The target is a DUF952 domain-containing protein from the Terrabacteria group.

Target sequence: MLLHITDRERAIAAKQSGTYRADSLDTEGFIHCSTTEQVIWVANQFYRGQSSLVLLVIDVDRVHAEVKYEPVEGVGDFPHLYGELNADAIVEIIDFLPNSDGSFTLPKQLLT

Starting minibinder sequence: MSLLERLEERAQARNDRIFRAVARRIRRARRRDPDLAAVLMYAATFLYLRVRRRIRKAYEALSQ

Computed backbone of the complex, before any changes:
């Protein structure tokens, strides 16, 4: 299972068109993903206070693009999608709202 | 190897050297502020990857 943070409008557009892309595909060559252990750290460093976000829950076995786990030294190995994400790999879209202080916690749907 | 390919390789090597130097400085600072060091390493890594891609795309444009 992989997670991707994006705007709700982009997620809706992807379900309608059959494919999803993020700006990072053009600027860096891949789509940024996270594990459940990584996603809250990413959200709290780079997405604080943003209220239009969703989590894409991605079944890695359905992804057509190449998936590479690439290191950020001292932080972890992050999953990167080297291509557009086929929408049929998105198995759930979860509202991802900040707390009142702008921070994020893991949505109930992802708690074990 | 063509001249354009050699020029791309030199530009990529410079980007690699800059990233390695930045990473060394972040590693030295980690003891004092490990949370900031993690954020800086994340940012530096993705800036490095963005520059790597920009160099590659510039070479591709010159080859057309």
């Amino acid at each position: 299972m992989l997670l991707h943070i994006t705007d709700r409008e982009r997620a809706i557009a992807a379900k309608q068109s059959g494919t999803y892309r993020a700006d990072s595909l053009d600027t860096e060559g891949f789509i940024h993903c996270s594990t459940t252990e990584q996603v809250i750290w990413v959200a709290n460093q780079f997405y604080r206070g943003q209220s239009s976000l969703v989590l894409l829950v991605i079944d890695v076995d359905r992804v057509h693009a190449e998936v590479k786990y690439e290191p950020v030294e001292g932080v972890g190995d992050f999953p990167h999608l080297y291509g557009e994400l086929n929408a049929d790999a998105i198995v759930e879209i979860i509202d991802f709202l900040p707390n009142s202080d702008g921070s994020f916690t893991l949505p109930k749907q992802l708690l074990t | 190897m063509s001249l354009l390919e050699r020029l791309e390789e030199r530009a990529q090597a410079r980007n690699d050297r800059i990233f390695r130097a930045v990473a060394r400085r972040i590693r030295r600072a980690r003891r004092r502020d490990p949370d900031l060091a993690a954020v800086l390493m994340y940012a530096a890594t993705f800036l490095y990857l963005r520059v790597r891609r920009r160099i590659r795309k510039a070479y591709e444009a010159l080859s057309q």

Every structure and binding outcome we will look at is computed, and none has been measured.

## Candidate 1: L49Y

In the L49Y variant, predicted recognition of the target is far poorer than at the start. The leucine, on binder helix 2, rests against target F30, and tyrosine also reaches E70 and H80. But the binder's Y42, F46 and R50 lose touch with target V72, F30 and T27, respectively. The tyrosine may be disturbing its neighbours, and we keep leucine.

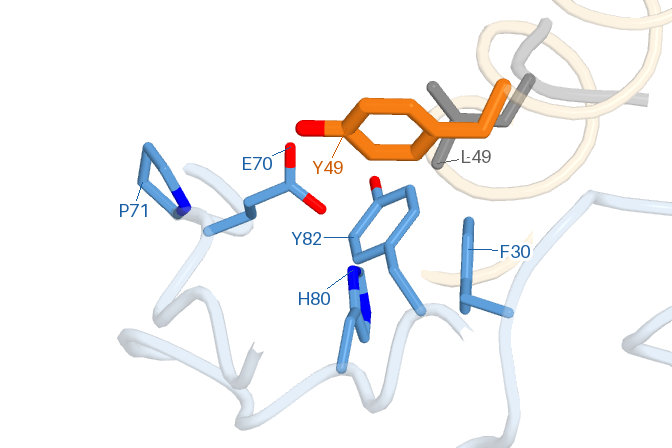
L49Y, with the old side chain gray, the new one orange, and target residues including F30, E70 and H80 blue. These views use one predicted model apiece and draw its polar contacts as dashes; only those that persist from model to model count as bonds in the text.

## Candidate 2: V39H+M41F+Y42I+R50H

If we build in V39H+M41F+Y42I+R50H, the target is expected to find the binder a far looser partner. Originally, binder V39, M41 and Y42 cover a hydrophobic patch including target W41, F46 and V72, while R50 pairs with target E28. The variant cannot be placed reliably, and we cannot blame any one substitution. The starting design stays.

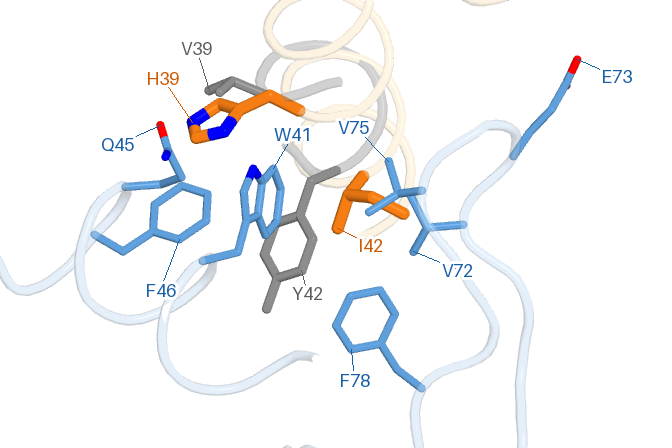
Y42I and V39H, laid onto the earlier pose near target W41, Q45, F46 and F78.

## Candidate 3: R30M+F46I+L49M+R50E

Here is the binder carrying R30M+F46I+L49M+R50E, which falls far short of the starting design in predicted binding. No trustworthy complex emerges. Glutamate at binder position 50 could repel its former partner, target E28, but the side chains facing target F30 change too, so the cause remains open. We carry none forward.

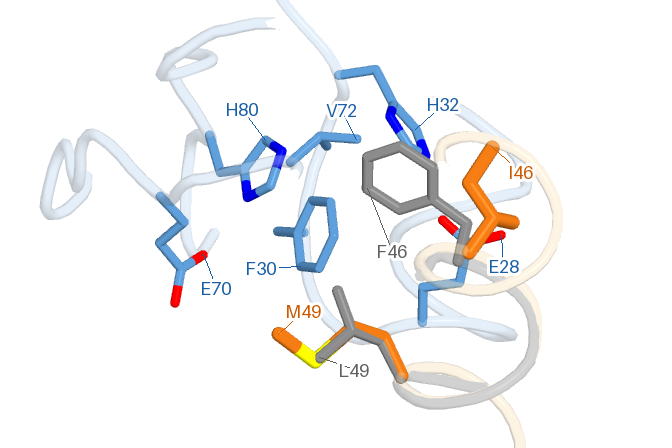
F46I and L49M, overlaid on the earlier pose beside target F30, H32 and H80.

## Candidate 4: R53Y

Computed against the starting design, R53Y is positive for binding. The arginine, on helix 2, hydrogen-bonds to the backbone of target D26. Tyrosine gives that up and lies along T27, E28 and G29 in the same loop, where a flat ring may fit better. Binder R52 also gains a salt bridge to target E70, and binder Y42 meets target V42. This becomes the best design so far.

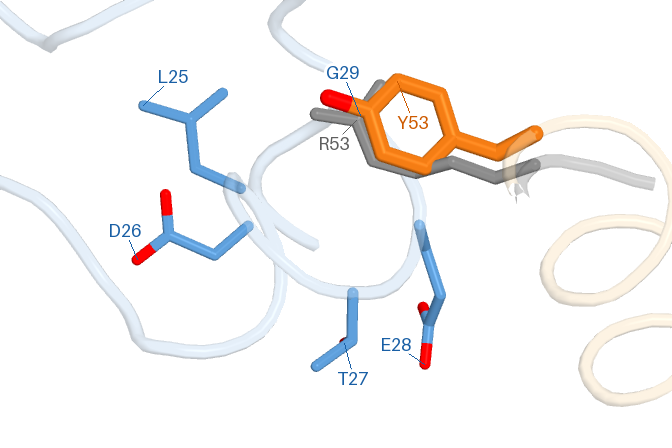
R53Y beside the target loop from L25 to G29.

## Candidate 5: A43Q

With A43Q added, modelled recognition is poorer. Alanine on helix 2 makes no lasting contact, whereas glutamine reaches target F46. Meanwhile, binder R27 loses its salt bridge to target E73, and binder Y42 leaves target V42. Those losses may outweigh the gain, and we set this candidate aside.

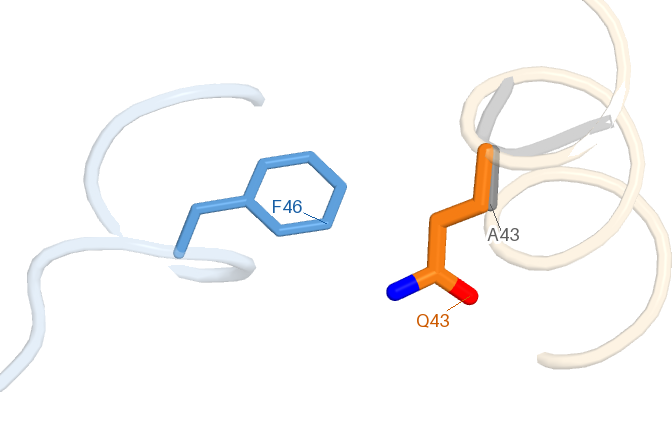
A43Q next to target F46.

## Candidate 6: M41K

Introduce M41K, and the prediction is a far looser partner. The methionine lies against target V72 and E73. You might expect lysine to suit that glutamate, yet no dependable binding arrangement appears. Hydrophobic cover for V72 may matter more here than charge, and methionine stays.

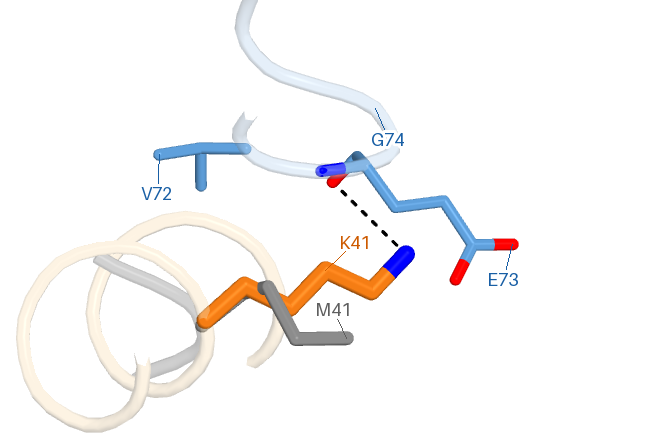
M41K near target V72, E73 and G74.

## Candidate 7: F46M

Now take the binder carrying F46M, which outperforms the best design so far in predicted binding. Phenylalanine, midway along helix 2, touches target F30, H32 and H80, while methionine retains only the histidines. The contacts alone do not explain the gain, though a flexible side chain may settle there more easily. We keep it alongside R53Y.

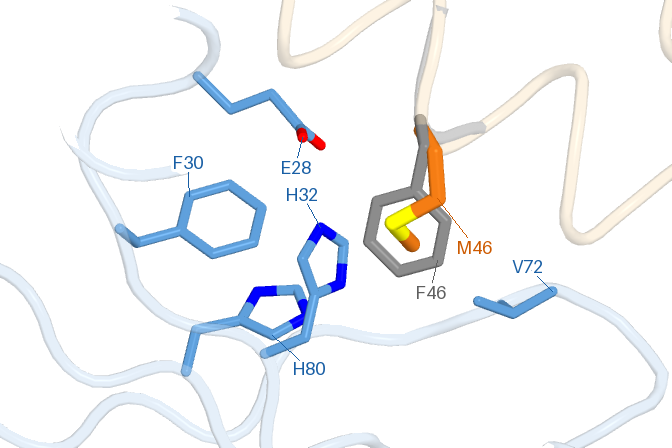
F46M among target F30, H32 and H80.

## Candidate 8: R20E+A23K+A43Q+R54Q

For R20E+A23K+A43Q+R54Q against the best design so far, the computed outcome is positive. On helix 1, position 20 stays out of steady contact, while K23 forms a salt bridge to target E73 that alanine could not. On helix 2, Q43 meets target F46, and Q54 hydrogen-bonds to the backbone of target T27, which arginine only grazed. All four go forward with the credit unassigned, even though A43Q alone was unfavorable earlier.

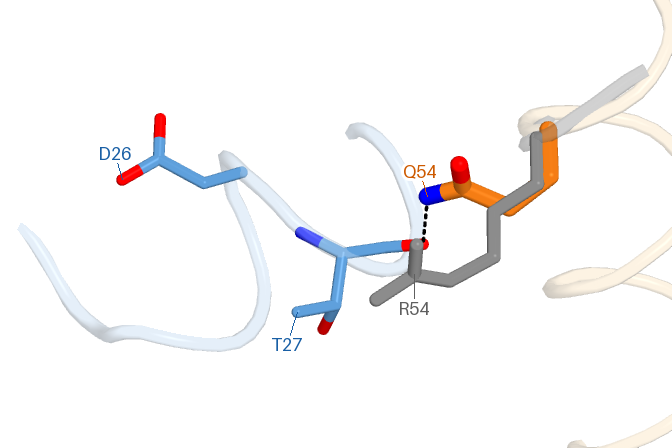
R54Q beside target D26 and T27.

## Candidate 9: K23I

In the K23I variant, predicted recognition is intact. Isoleucine gives up the salt bridge and merely brushes target E73, but binder R30 now pairs with that glutamate, which may compensate. With no advantage to the change, we retain lysine.

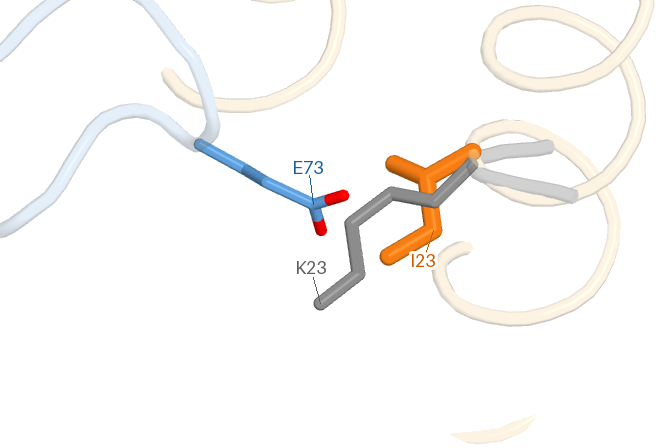
K23I next to target E73.

## Candidate 10: A38L+T45N+R50M+R52L

If we make A38L+T45N+R50M+R52L, the binder is expected to be a far looser partner. We remove the arginines that pair with target E28 and E70, enlarge a residue near target W41, and put a more polar one by target V72. Lost charge pairing is a plausible cause, but there is no reliable structure to check, and we drop the set.

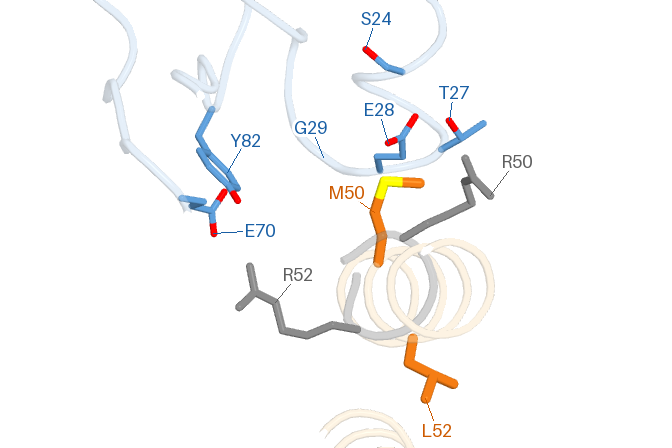
R50M and R52L, superimposed on the earlier pose near target E28, E70 and Y82.

## Candidate 11: Q43M

Here the binder carries Q43M, and it matches the best design so far in modelled binding. Both side chains lean on target F46, which suggests that this contact does not need the amide. Glutamine stays.

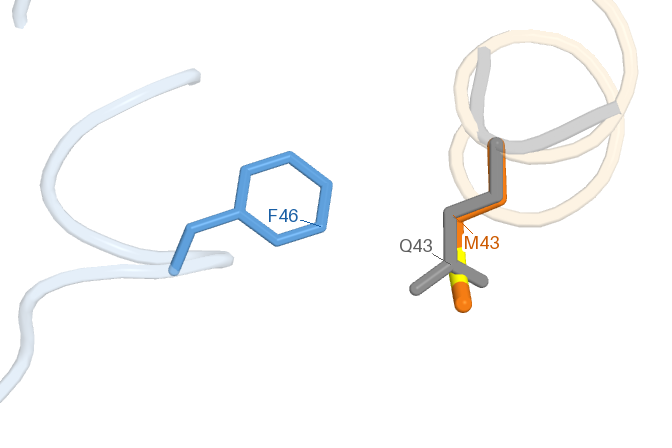
Q43M beside target F46.

## Candidate 12: K23R+M41R+Y42F+R50H

The computed outcome for K23R+M41R+Y42F+R50H is strongly negative for binding, with no convincing placement on the target. As with M41K, a charge replaces the methionine beside target V72. The binder also loses the Y42 hydroxyl and the arginine facing target E28. We cannot separate these effects, and we keep none of the substitutions.

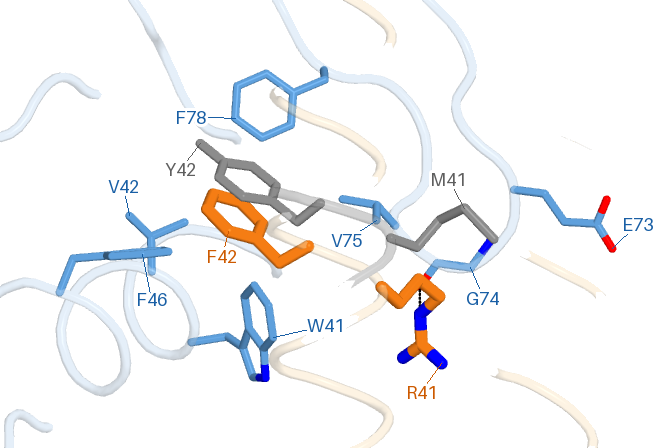
Y42F and M41R, laid onto the earlier pose near target W41, F46, E73 and F78.

## Candidate 13: R27Y+M46L+L49Y+R50A

In the R27Y+M46L+L49Y+R50A variant, predicted recognition is poorer. Binder positions 27 and 50 give up their salt bridges to target E73 and E28, and the unchanged R52 loses its bridge to E70. Binder L46 holds target H32 but not H80, while Y49 extends to E70 and H80. The added packing apparently cannot make up for the losses, so we pass on it.

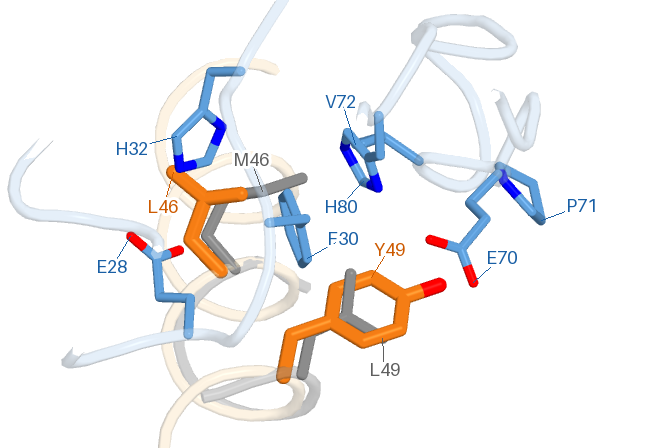
L49Y and M46L among target F30, H32, E70 and H80.

## Candidate 14: Y42L

Put in Y42L, and the target is predicted to find a looser partner. Leucine still touches target W41, F46 and V72, but misses F78. Binder R27, V39 and M46 also lose packing against target E73, F46 and H80, respectively. The larger ring seems to fill this aromatic patch better, and tyrosine stays.

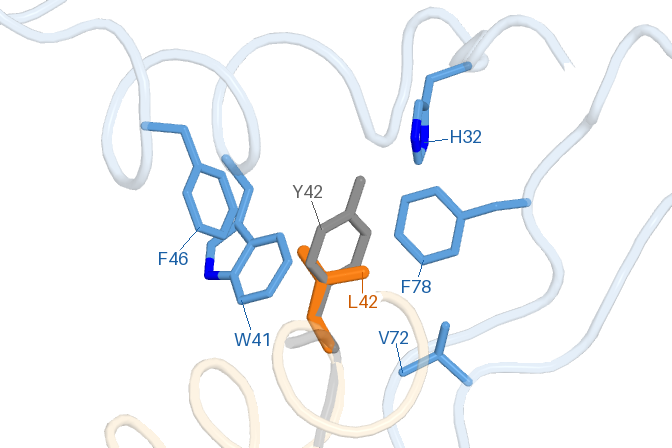
Y42L among target W41, F46, V72 and F78.

## Candidate 15: R52K

The binder carrying R52K equals the best design so far in computed binding. Arginine pairs with target E70 and hydrogen-bonds to Y82, whereas lysine makes no persistent contact. Those interactions look dispensable, at least while the positive charge remains. We stay with arginine.

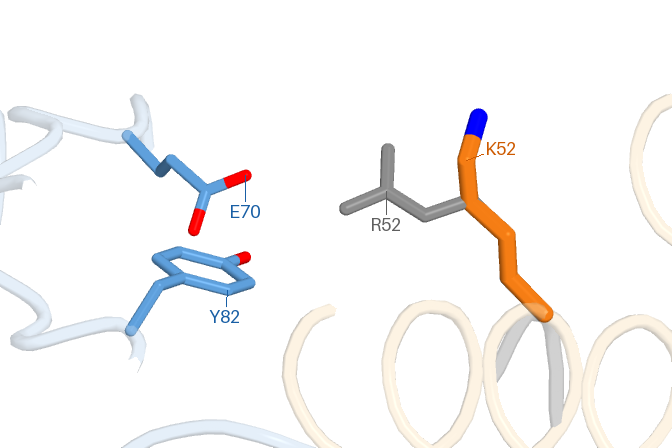
R52K near target E70 and Y82.

## Candidate 16: L49F

Computed against the best design so far, L49F is flat for binding, so leucine stays. Phenylalanine keeps target F30 and adds E70 and H80, while binder M46 loses H80 and binder Y53 gains target D26. Why did tyrosine, reaching the same residues, fare so much worse? Its hydroxyl may be costly, but its neighbours also differed, including phenylalanine at binder position 46.

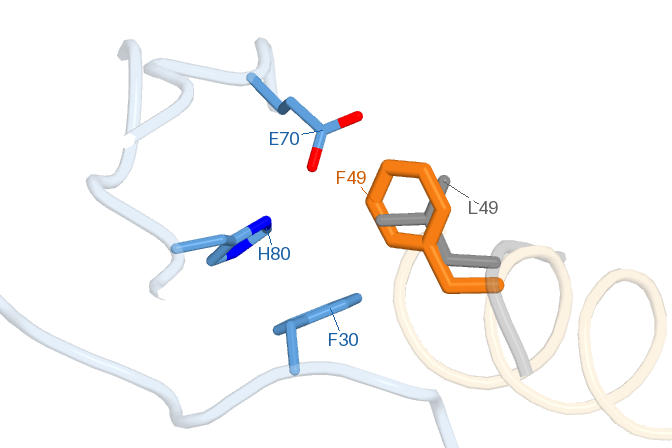
L49F beside target F30, E70 and H80.

## The overall best

Candidate 8 is the best design overall. It carries R20E+A23K+A43Q+F46M+R53Y+R54Q and is predicted to bind far better than the start, with a confidently modelled interface.

Final sequence: MSLLERLEERAQARNDRIFEAVKRRIRRARRRDPDLAAVLMYQATMLYLRVRYQIRKAYEALSQ

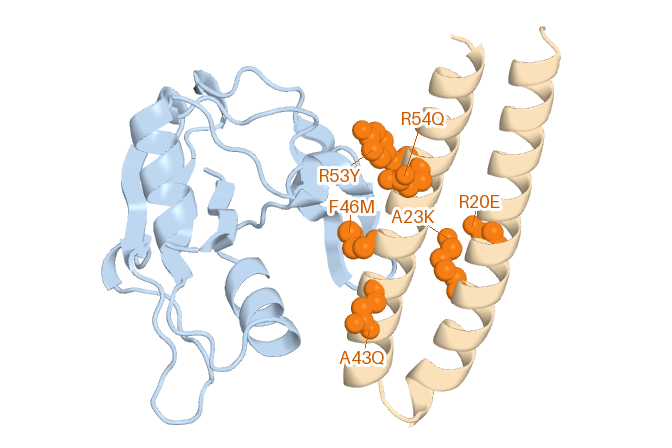
The whole final complex, with the target pale blue, the binder pale orange and the substituted side chains as orange spheres.

## What this target wants

The predictions favor a hydrophobic face on binder helix 2: V39 and a large aromatic Y42 against the patch around target F46, M41 and T45 on target V72, and leucine or phenylalanine at 49 on target F30. Single substitutions support flexible methionine at 46, against target H32 and H80, and tyrosine at 53, along the target's T27 to G29 loop.

Around that face, they favor positive side chains opposite the target's glutamates, notably binder R50 at E28 and helix 1 residues such as K23 and R27 at E73, although neither R50 nor R27 is changed alone. Binder Q54 adds a backbone hydrogen bond, and positions 23, 43 and 52 tolerate some variation.

They argue against lysine at binder position 41, shrinking Y42 to leucine, and tyrosine at 49, and every combination that replaces R50 fares worse. An added contact is worth judging together with what its neighbours lose.